# Substitutions in a nanobody modelled against a DUF7265 protein

The target is a DUF7265 domain-containing protein from Ermolyevavirinae.

Target sequence: MAYQIFSSDKKGIGEIIELPISPEYAHCFAGVRYFDSNDAQIIPSAGSVNIMAKHLTNNNYDEVVNADLDATEAGAEAEWGGNVTAVKVTPSSLAGTDLATYQLVVVQNLS

Starting nanobody, numbered sequentially rather than by an antibody scheme: EVQLVESGGGVVQPGGSLRLSCAASGFTLSDYVMEWVRQAPGKGPEWVSSIIGDFRIPLYADSVKGRFTISRDNSKNTLYLQMNSLRPEDTALYYCARGDVDTPYYTSDDYDYSSQGTLVTVSS

Computed backbone of the complex, before any changes:
């Protein structure tokens, strides 16, 4: 096993996502998927999400690399290193035709 | 019917280059995780590279970083692996594989379809 991908539950566009993370992975990347009310993936017309990581050593949330993901930009991603036990995604001003939910997708690299 | 058909293998000298292709049918490449995996003689499978539809930046095994480039052409529904600066230890059967990320959990070992493979031999 060289890497793994996992996803949060979908949340409403005004809700915060919190997702547990295993602290032993040295490199992690994350992106966000957005969905309409029929669970079809869409690209929002406006807004962003902010991603923060909770660190094992001090239990504080801090911003990750490229923490503010523009929701209108397909394939935008953030990244963080090891010793992270959770990430928190905070949406801001998400808008779009029939935009209903969003989901965090995480890639954890073992090497 | 999901099919993956690879091509581009062959014999090349050390320091040479090859480009592998993997033509997909029955699904849209960009909706999935696409991987290259290799298996050297007498060895188990080794993950080489992945491109994930949700992300811009591809992933590489440390042994191939800086030498190999994964890419896709969505108009041809085809995955590529450009292999440069080839070494004898790159000799293996190379195959492409598809992973479904609609599950809550996916690992590099969890692909659901793979091609049969194309042999790459690096020798003088």
């Amino acid at each position: 096993m060289a890497y793994q991908i996992f996803s949060s539950d979908k949340k409403g566009i005004g809700e915060i996502i919190e997702l547990p993370i295993s602290p032993e992975y040295a490199h992690c990347f994350a992106g966000v998927r957005y969905f309409d009310s029929n669970d079809a993936q869409i690209i929002p017309s406006a807004g962003s999400v902010n991603i923060m990581a909770k660190h094992l050593t001090n239990n504080n949330y801090d911003e990750v690399v490229n923490a503010d993901l523009d929701a209108t930009e397909a394939g935008a991603e953030a990244e963080w290193g090891g010793n992270v036990t959770a990430v928190k995604v905070t949406p801001s001003s998400l808008a779009g035709t029939d935009l209903a939910t969003y989901q965090l997708v995480v890639v954890q690299n073992l090497s | 019917e999901v099919q993956l058909v690879e091509s581009g293998g062959g014999v090349v000298q050390p320091g040479g280059s090859l480009r592998l292709s993997c033509a997909a049918s029955g699904f849209t490449l960009s909706d999935y995780v696409m991987e290259w995996v290799r298996q050297a003689p007498g060895k188990g499978p080794e993950w080489v590279s992945s491109i994930i539809g949700d992300f811009r930046i591809p992933l590489y095994a440390d042994s191939v970083k800086g030498r190999f480039t994964i890419s896709r052409d969505n108009s041809k529904n085809t995955l590529y692996l450009q292999m440069n600066s080839l070494r004898p230890e790159d000799t293996a059967l190379y195959y492409c594989a598809r992973g479904d990320v609609d599950t809550p959990y996916y690992t590099s070992d969890d692909y659901d379809y793979s091609s049969q493979g194309t042999l790459v031999t690096v020798s003088s």

All structures and outcomes here are computational predictions, and none has been measured in a laboratory.

## 1. p.Phe55Ile

The starting design is the first template. Its Phe55, here changed to isoleucine, rests against target Phe29, Ala30, Gly31, Glu77, Val105 and Val107. The variant scores below the template. Isoleucine keeps only Gly31 and Val105, and binder Arg56 loses its salt bridge to target Glu73. A short, branched side chain probably cannot cover the same surface as a ring.

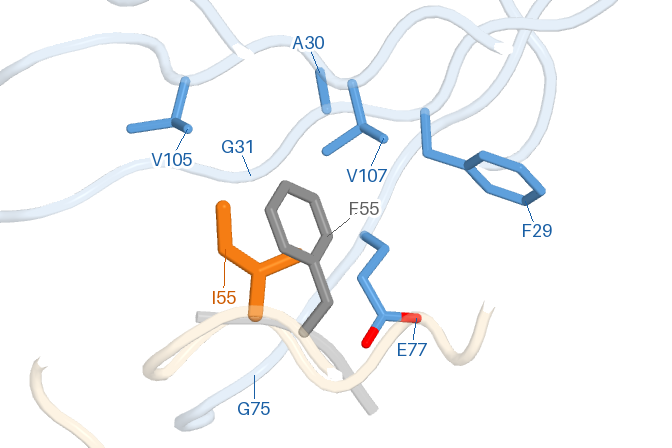
The p.Phe55Ile site, with the old side chain gray, the new one orange and target residues, including Phe29, Gly31 and Val105, blue. Here and below, any dashes link polar atoms that lie close in one sampled model; the text counts only contacts that most of the models share.

## 2. p.Glu35Asn

Binder Glu35 lies against target Tyr3 and hydrogen-bonds to it. With asparagine, predicted affinity is lower. A hydrogen bond survives but the packing does not, suggesting that glutamate's extra length is useful.

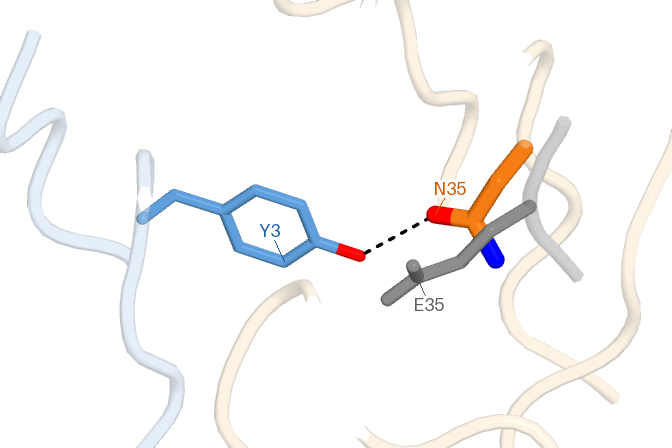
Substitution p.Glu35Asn beside target Tyr3.

## 3. p.Ile52Gly

Glycine replaces binder Ile52, which nestles against target Ile5 and Val107. This variant scores far below the template. It cannot be placed reliably on the target, so its contacts are unknown. Removing the side chain probably leaves a hydrophobic patch uncovered and may loosen the binder's loop.

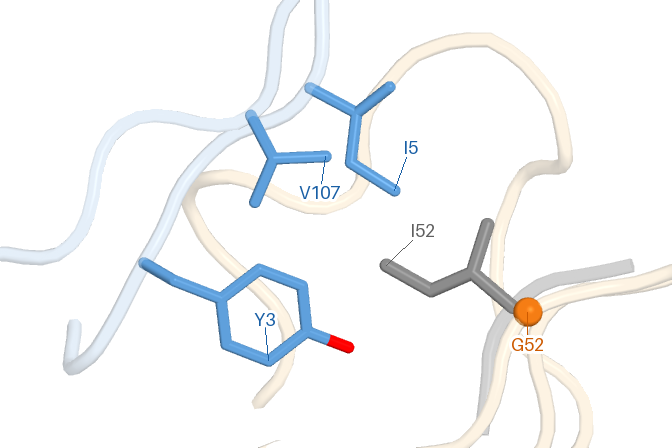
The p.Ile52Gly variant laid onto the template's pose, with target Tyr3, Ile5 and Val107.

## 4. p.Phe55Arg

Arginine takes the place of binder Phe55, whose mostly nonpolar partners also include target Glu77. Predicted affinity is lower. Arginine lies against target Gly31 and Glu77 but forms no salt bridge and gives up Phe29 and both valines. Charge seems a poor exchange for hydrophobic coverage.

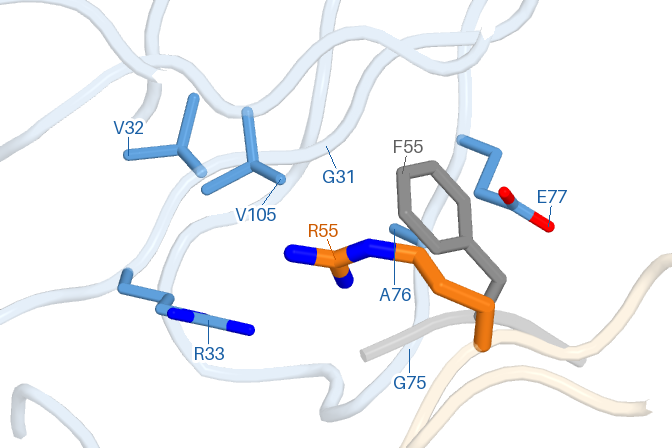
Substitution p.Phe55Arg with target Gly31, Arg33 and Glu77.

## 5. p.Glu35Tyr

Binder Glu35, a hydrogen-bond partner of target Tyr3, now becomes tyrosine. The result is a far lower predicted affinity. No trustworthy arrangement of the complex emerges, so crowding by the large ring is only a plausible guess.

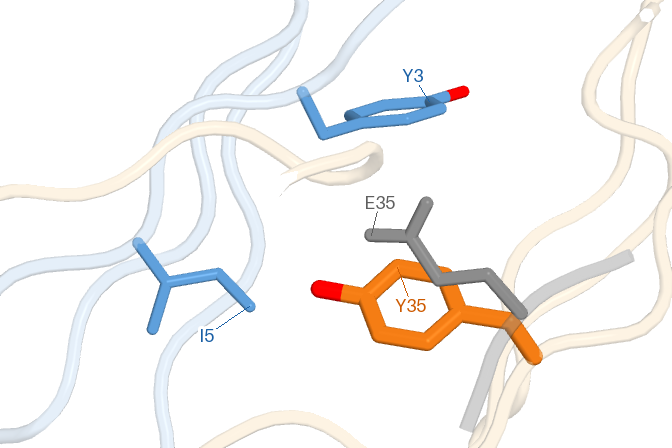
Substitution p.Glu35Tyr with target Tyr3 and Ile5.

## 6. p.Pro58Lys

Binder Pro58 has no consistent contact with the target. The lysine variant scores above the template and replaces it. Lysine finds no lasting partner either, but binder Phe55 gains target Val32 and leaves Phe29, Glu77 and Val107. The contacts do not explain the gain; removing proline's backbone constraint may let the loop settle differently.

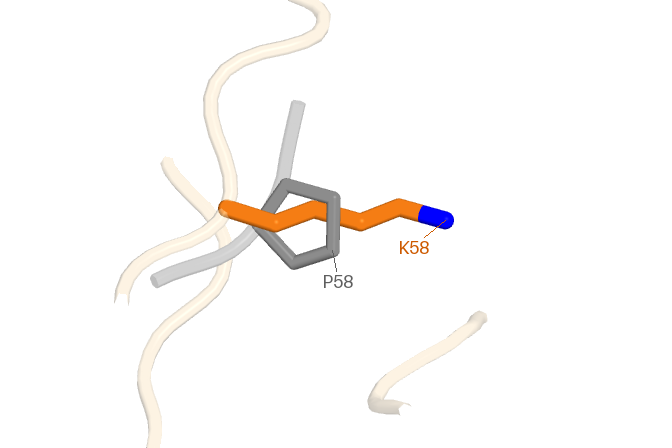
Substitution p.Pro58Lys, with no target residue near enough to draw.

## 7. p.Phe55Asn

In the template, which now carries Lys58, Phe55 touches target Gly31, Val32, Arg33, Gly75 and Val105. Asparagine here gives a lower predicted affinity. It only grazes the site, and binder Tyr105 loses target Gln4, although other contacts appear. A small polar amide is probably a poor stand-in for the ring.

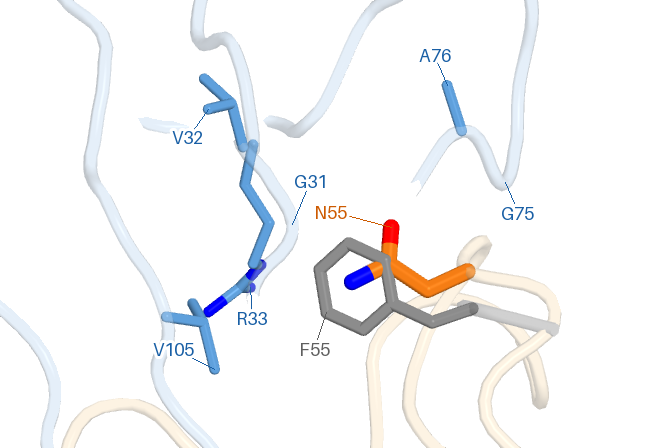
Substitution p.Phe55Asn with target Gly31, Val32, Gly75 and Ala76.

## 8. p.Asp31Asn

This substitution neutralizes binder Asp31, which has no regular target partner. Predicted affinity is essentially unchanged, and the template keeps aspartate. Asparagine is equally unengaged, suggesting that this charge matters little.

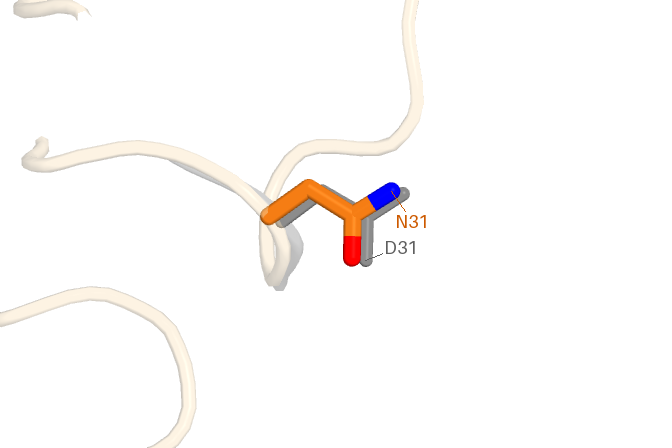
Substitution p.Asp31Asn, with no target residue close enough to show.

## 9. p.Thr107Ser

Binder Thr107 leans on target Met1, and serine removes its methyl group. The variant scores about level with the template and is not retained. Serine still reaches Met1, so the methyl appears dispensable.

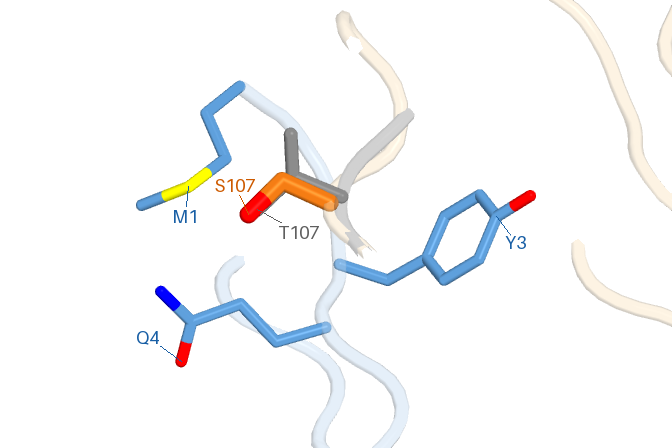
Substitution p.Thr107Ser with target Met1, Tyr3 and Gln4.

## 10. p.Leu59Asn

Binder Leu59 sits against target Tyr3, Phe29 and Val107. Changing it to asparagine lowers predicted affinity. The amide hydrogen-bonds to target Asn109, and binder Asp62 gains a bond to target Ser111. These polar additions apparently fail to repay the lost hydrophobic packing.

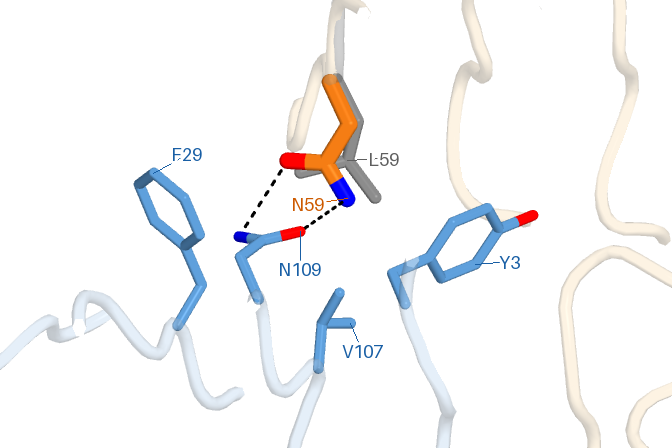
Substitution p.Leu59Asn with target Tyr3, Phe29, Val107 and Asn109.

## 11. p.Pro104Asp

Binder Pro104 shares a backbone hydrogen bond with target Ser7. With aspartate, predicted affinity is much the same, and proline stays. The new residue merely brushes target Ile5, Phe6 and Ser7, which suggests that this particular bond is not essential.

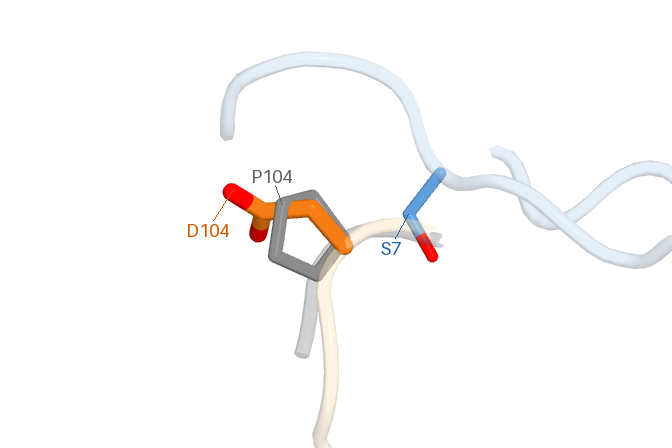
Substitution p.Pro104Asp beside target Ser7.

## 12. p.Arg56Leu

Binder Arg56 forms a salt bridge with target Glu73 and a hydrogen bond to the backbone of target Gly75. The leucine variant scores below the template. Leucine can make neither interaction and only skims Gly75 and Glu77. This acidic target loop seems to prefer a long, positively charged donor.

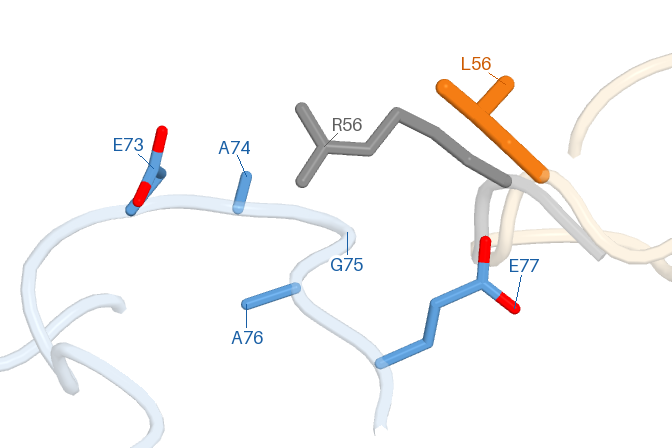
Substitution p.Arg56Leu with target Glu73, Gly75 and Glu77.

## 13. p.Phe55Met

Flexible methionine replaces binder Phe55 over target Gly31 to Arg33, Gly75 and Val105. Predicted affinity is lower than the template's. Methionine reaches target Ala30 and Val105, while binder Asp54 and Arg56 lose their salt bridges. Hydrophobicity alone appears insufficient without the ring's shape.

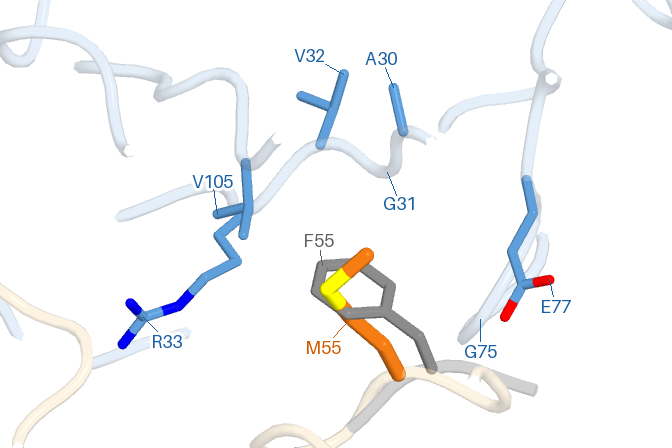
Substitution p.Phe55Met with target Ala30, Arg33 and Val105.

## 14. p.Phe55Pro

Binder Phe55, which bridges the target's strands and its loop at Gly75, becomes proline. The variant scores far below the template. Proline still touches target Gly31 and Arg33, but both neighboring salt bridges disappear, as does binder Asp54's hydrogen bond to target Gln41. Backbone distortion may compound the loss of the aromatic ring.

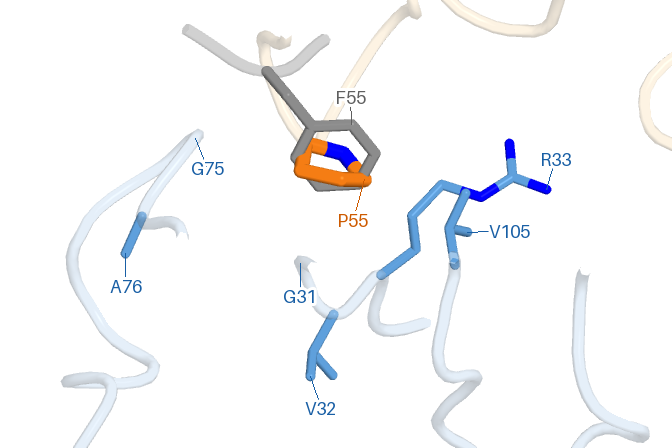
Substitution p.Phe55Pro with target Gly31, Arg33 and Gly75.

## 15. p.Phe55Thr

Threonine replaces binder Phe55 on the patch around target Gly31 and Val105. Predicted affinity comes out lower. Only a glancing contact with target Gly75 remains, and binder Asp54 loses target Arg33 and Gln41. New contacts from binder Val33 and Ile57 seemingly cannot make up for so small a side chain.

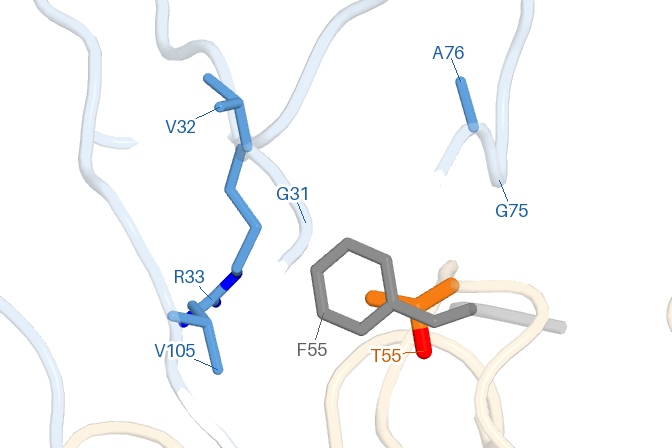
Substitution p.Phe55Thr with target Gly31, Gly75 and Val105.

## 16. p.Val33Ile

Binder Val33, just within reach of target Tyr3 and Ile5, grows by one carbon. The variant scores on a par with the template, which keeps valine. Isoleucine does settle against Ile5, but perhaps adds little where binder Ile52 and Tyr106 already provide cover.

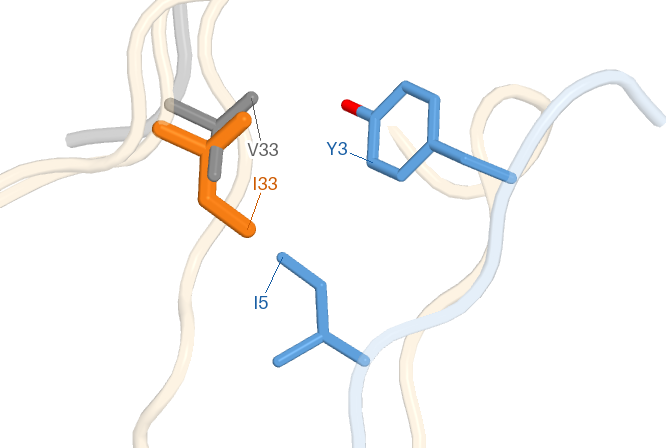
Substitution p.Val33Ile with target Tyr3 and Ile5.

## 17. p.Val101Ile

Binder Val101, in faint contact with target Ile5 and Arg33, also grows by one carbon. Predicted affinity is far higher, and the variant becomes the template. Isoleucine fits against target Arg33 and Val105, and its backbone hydrogen-bonds to target Ser7. Binder Arg56 engages the acidic loop more fully, although the salt bridge from binder Asp54 to Arg33 is among the contacts lost. The longer side chain probably fills a gap that valine leaves open.

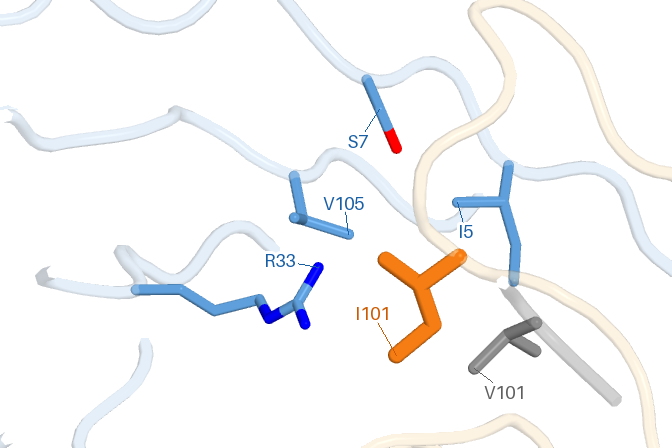
Substitution p.Val101Ile with target Ile5, Ser7, Arg33 and Val105.

## The resulting design

The best design carries p.Pro58Lys + p.Val101Ile. It scores far above the starting nanobody, and its interface is predicted with confidence.

Final sequence: EVQLVESGGGVVQPGGSLRLSCAASGFTLSDYVMEWVRQAPGKGPEWVSSIIGDFRIKLYADSVKGRFTISRDNSKNTLYLQMNSLRPEDTALYYCARGDIDTPYYTSDDYDYSSQGTLVTVSS

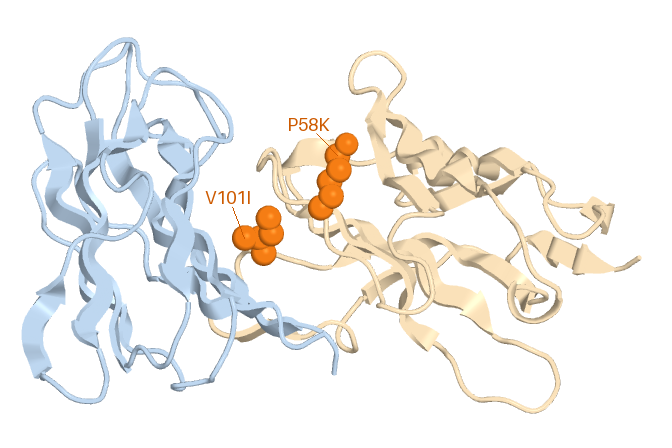
The final complex, with the target pale blue, the binder pale orange and binder Lys58 and Ile101 as orange spheres.

## What the predictions favor

The modelled binder grips the target's first strand through backbone hydrogen bonds from Ser108 and Tyr106 to target Tyr3 and Ile5, though neither binder position is varied here. Binder Glu35, Trp47 and Ser50 surround Tyr3, and glutamate is preferred at 35 over shorter asparagine or bulkier tyrosine.

Across the target's strands, the predictions favor well-fitted hydrophobic side chains on the binder: isoleucine at 52 and 101, leucine at 59, and at 55 a phenylalanine ring, which outscores every replacement tried. The acidic loop around target Glu73 favors arginine at binder position 56. At 58, lysine is preferred to proline, apparently for an indirect reason. The substitutions tried at binder positions 31, 33, 104 and 107 make little difference.

The predictions argue against stripping the side chain from position 52, placing proline at 55, and trading hydrophobic packing for polar groups, even when new hydrogen bonds result.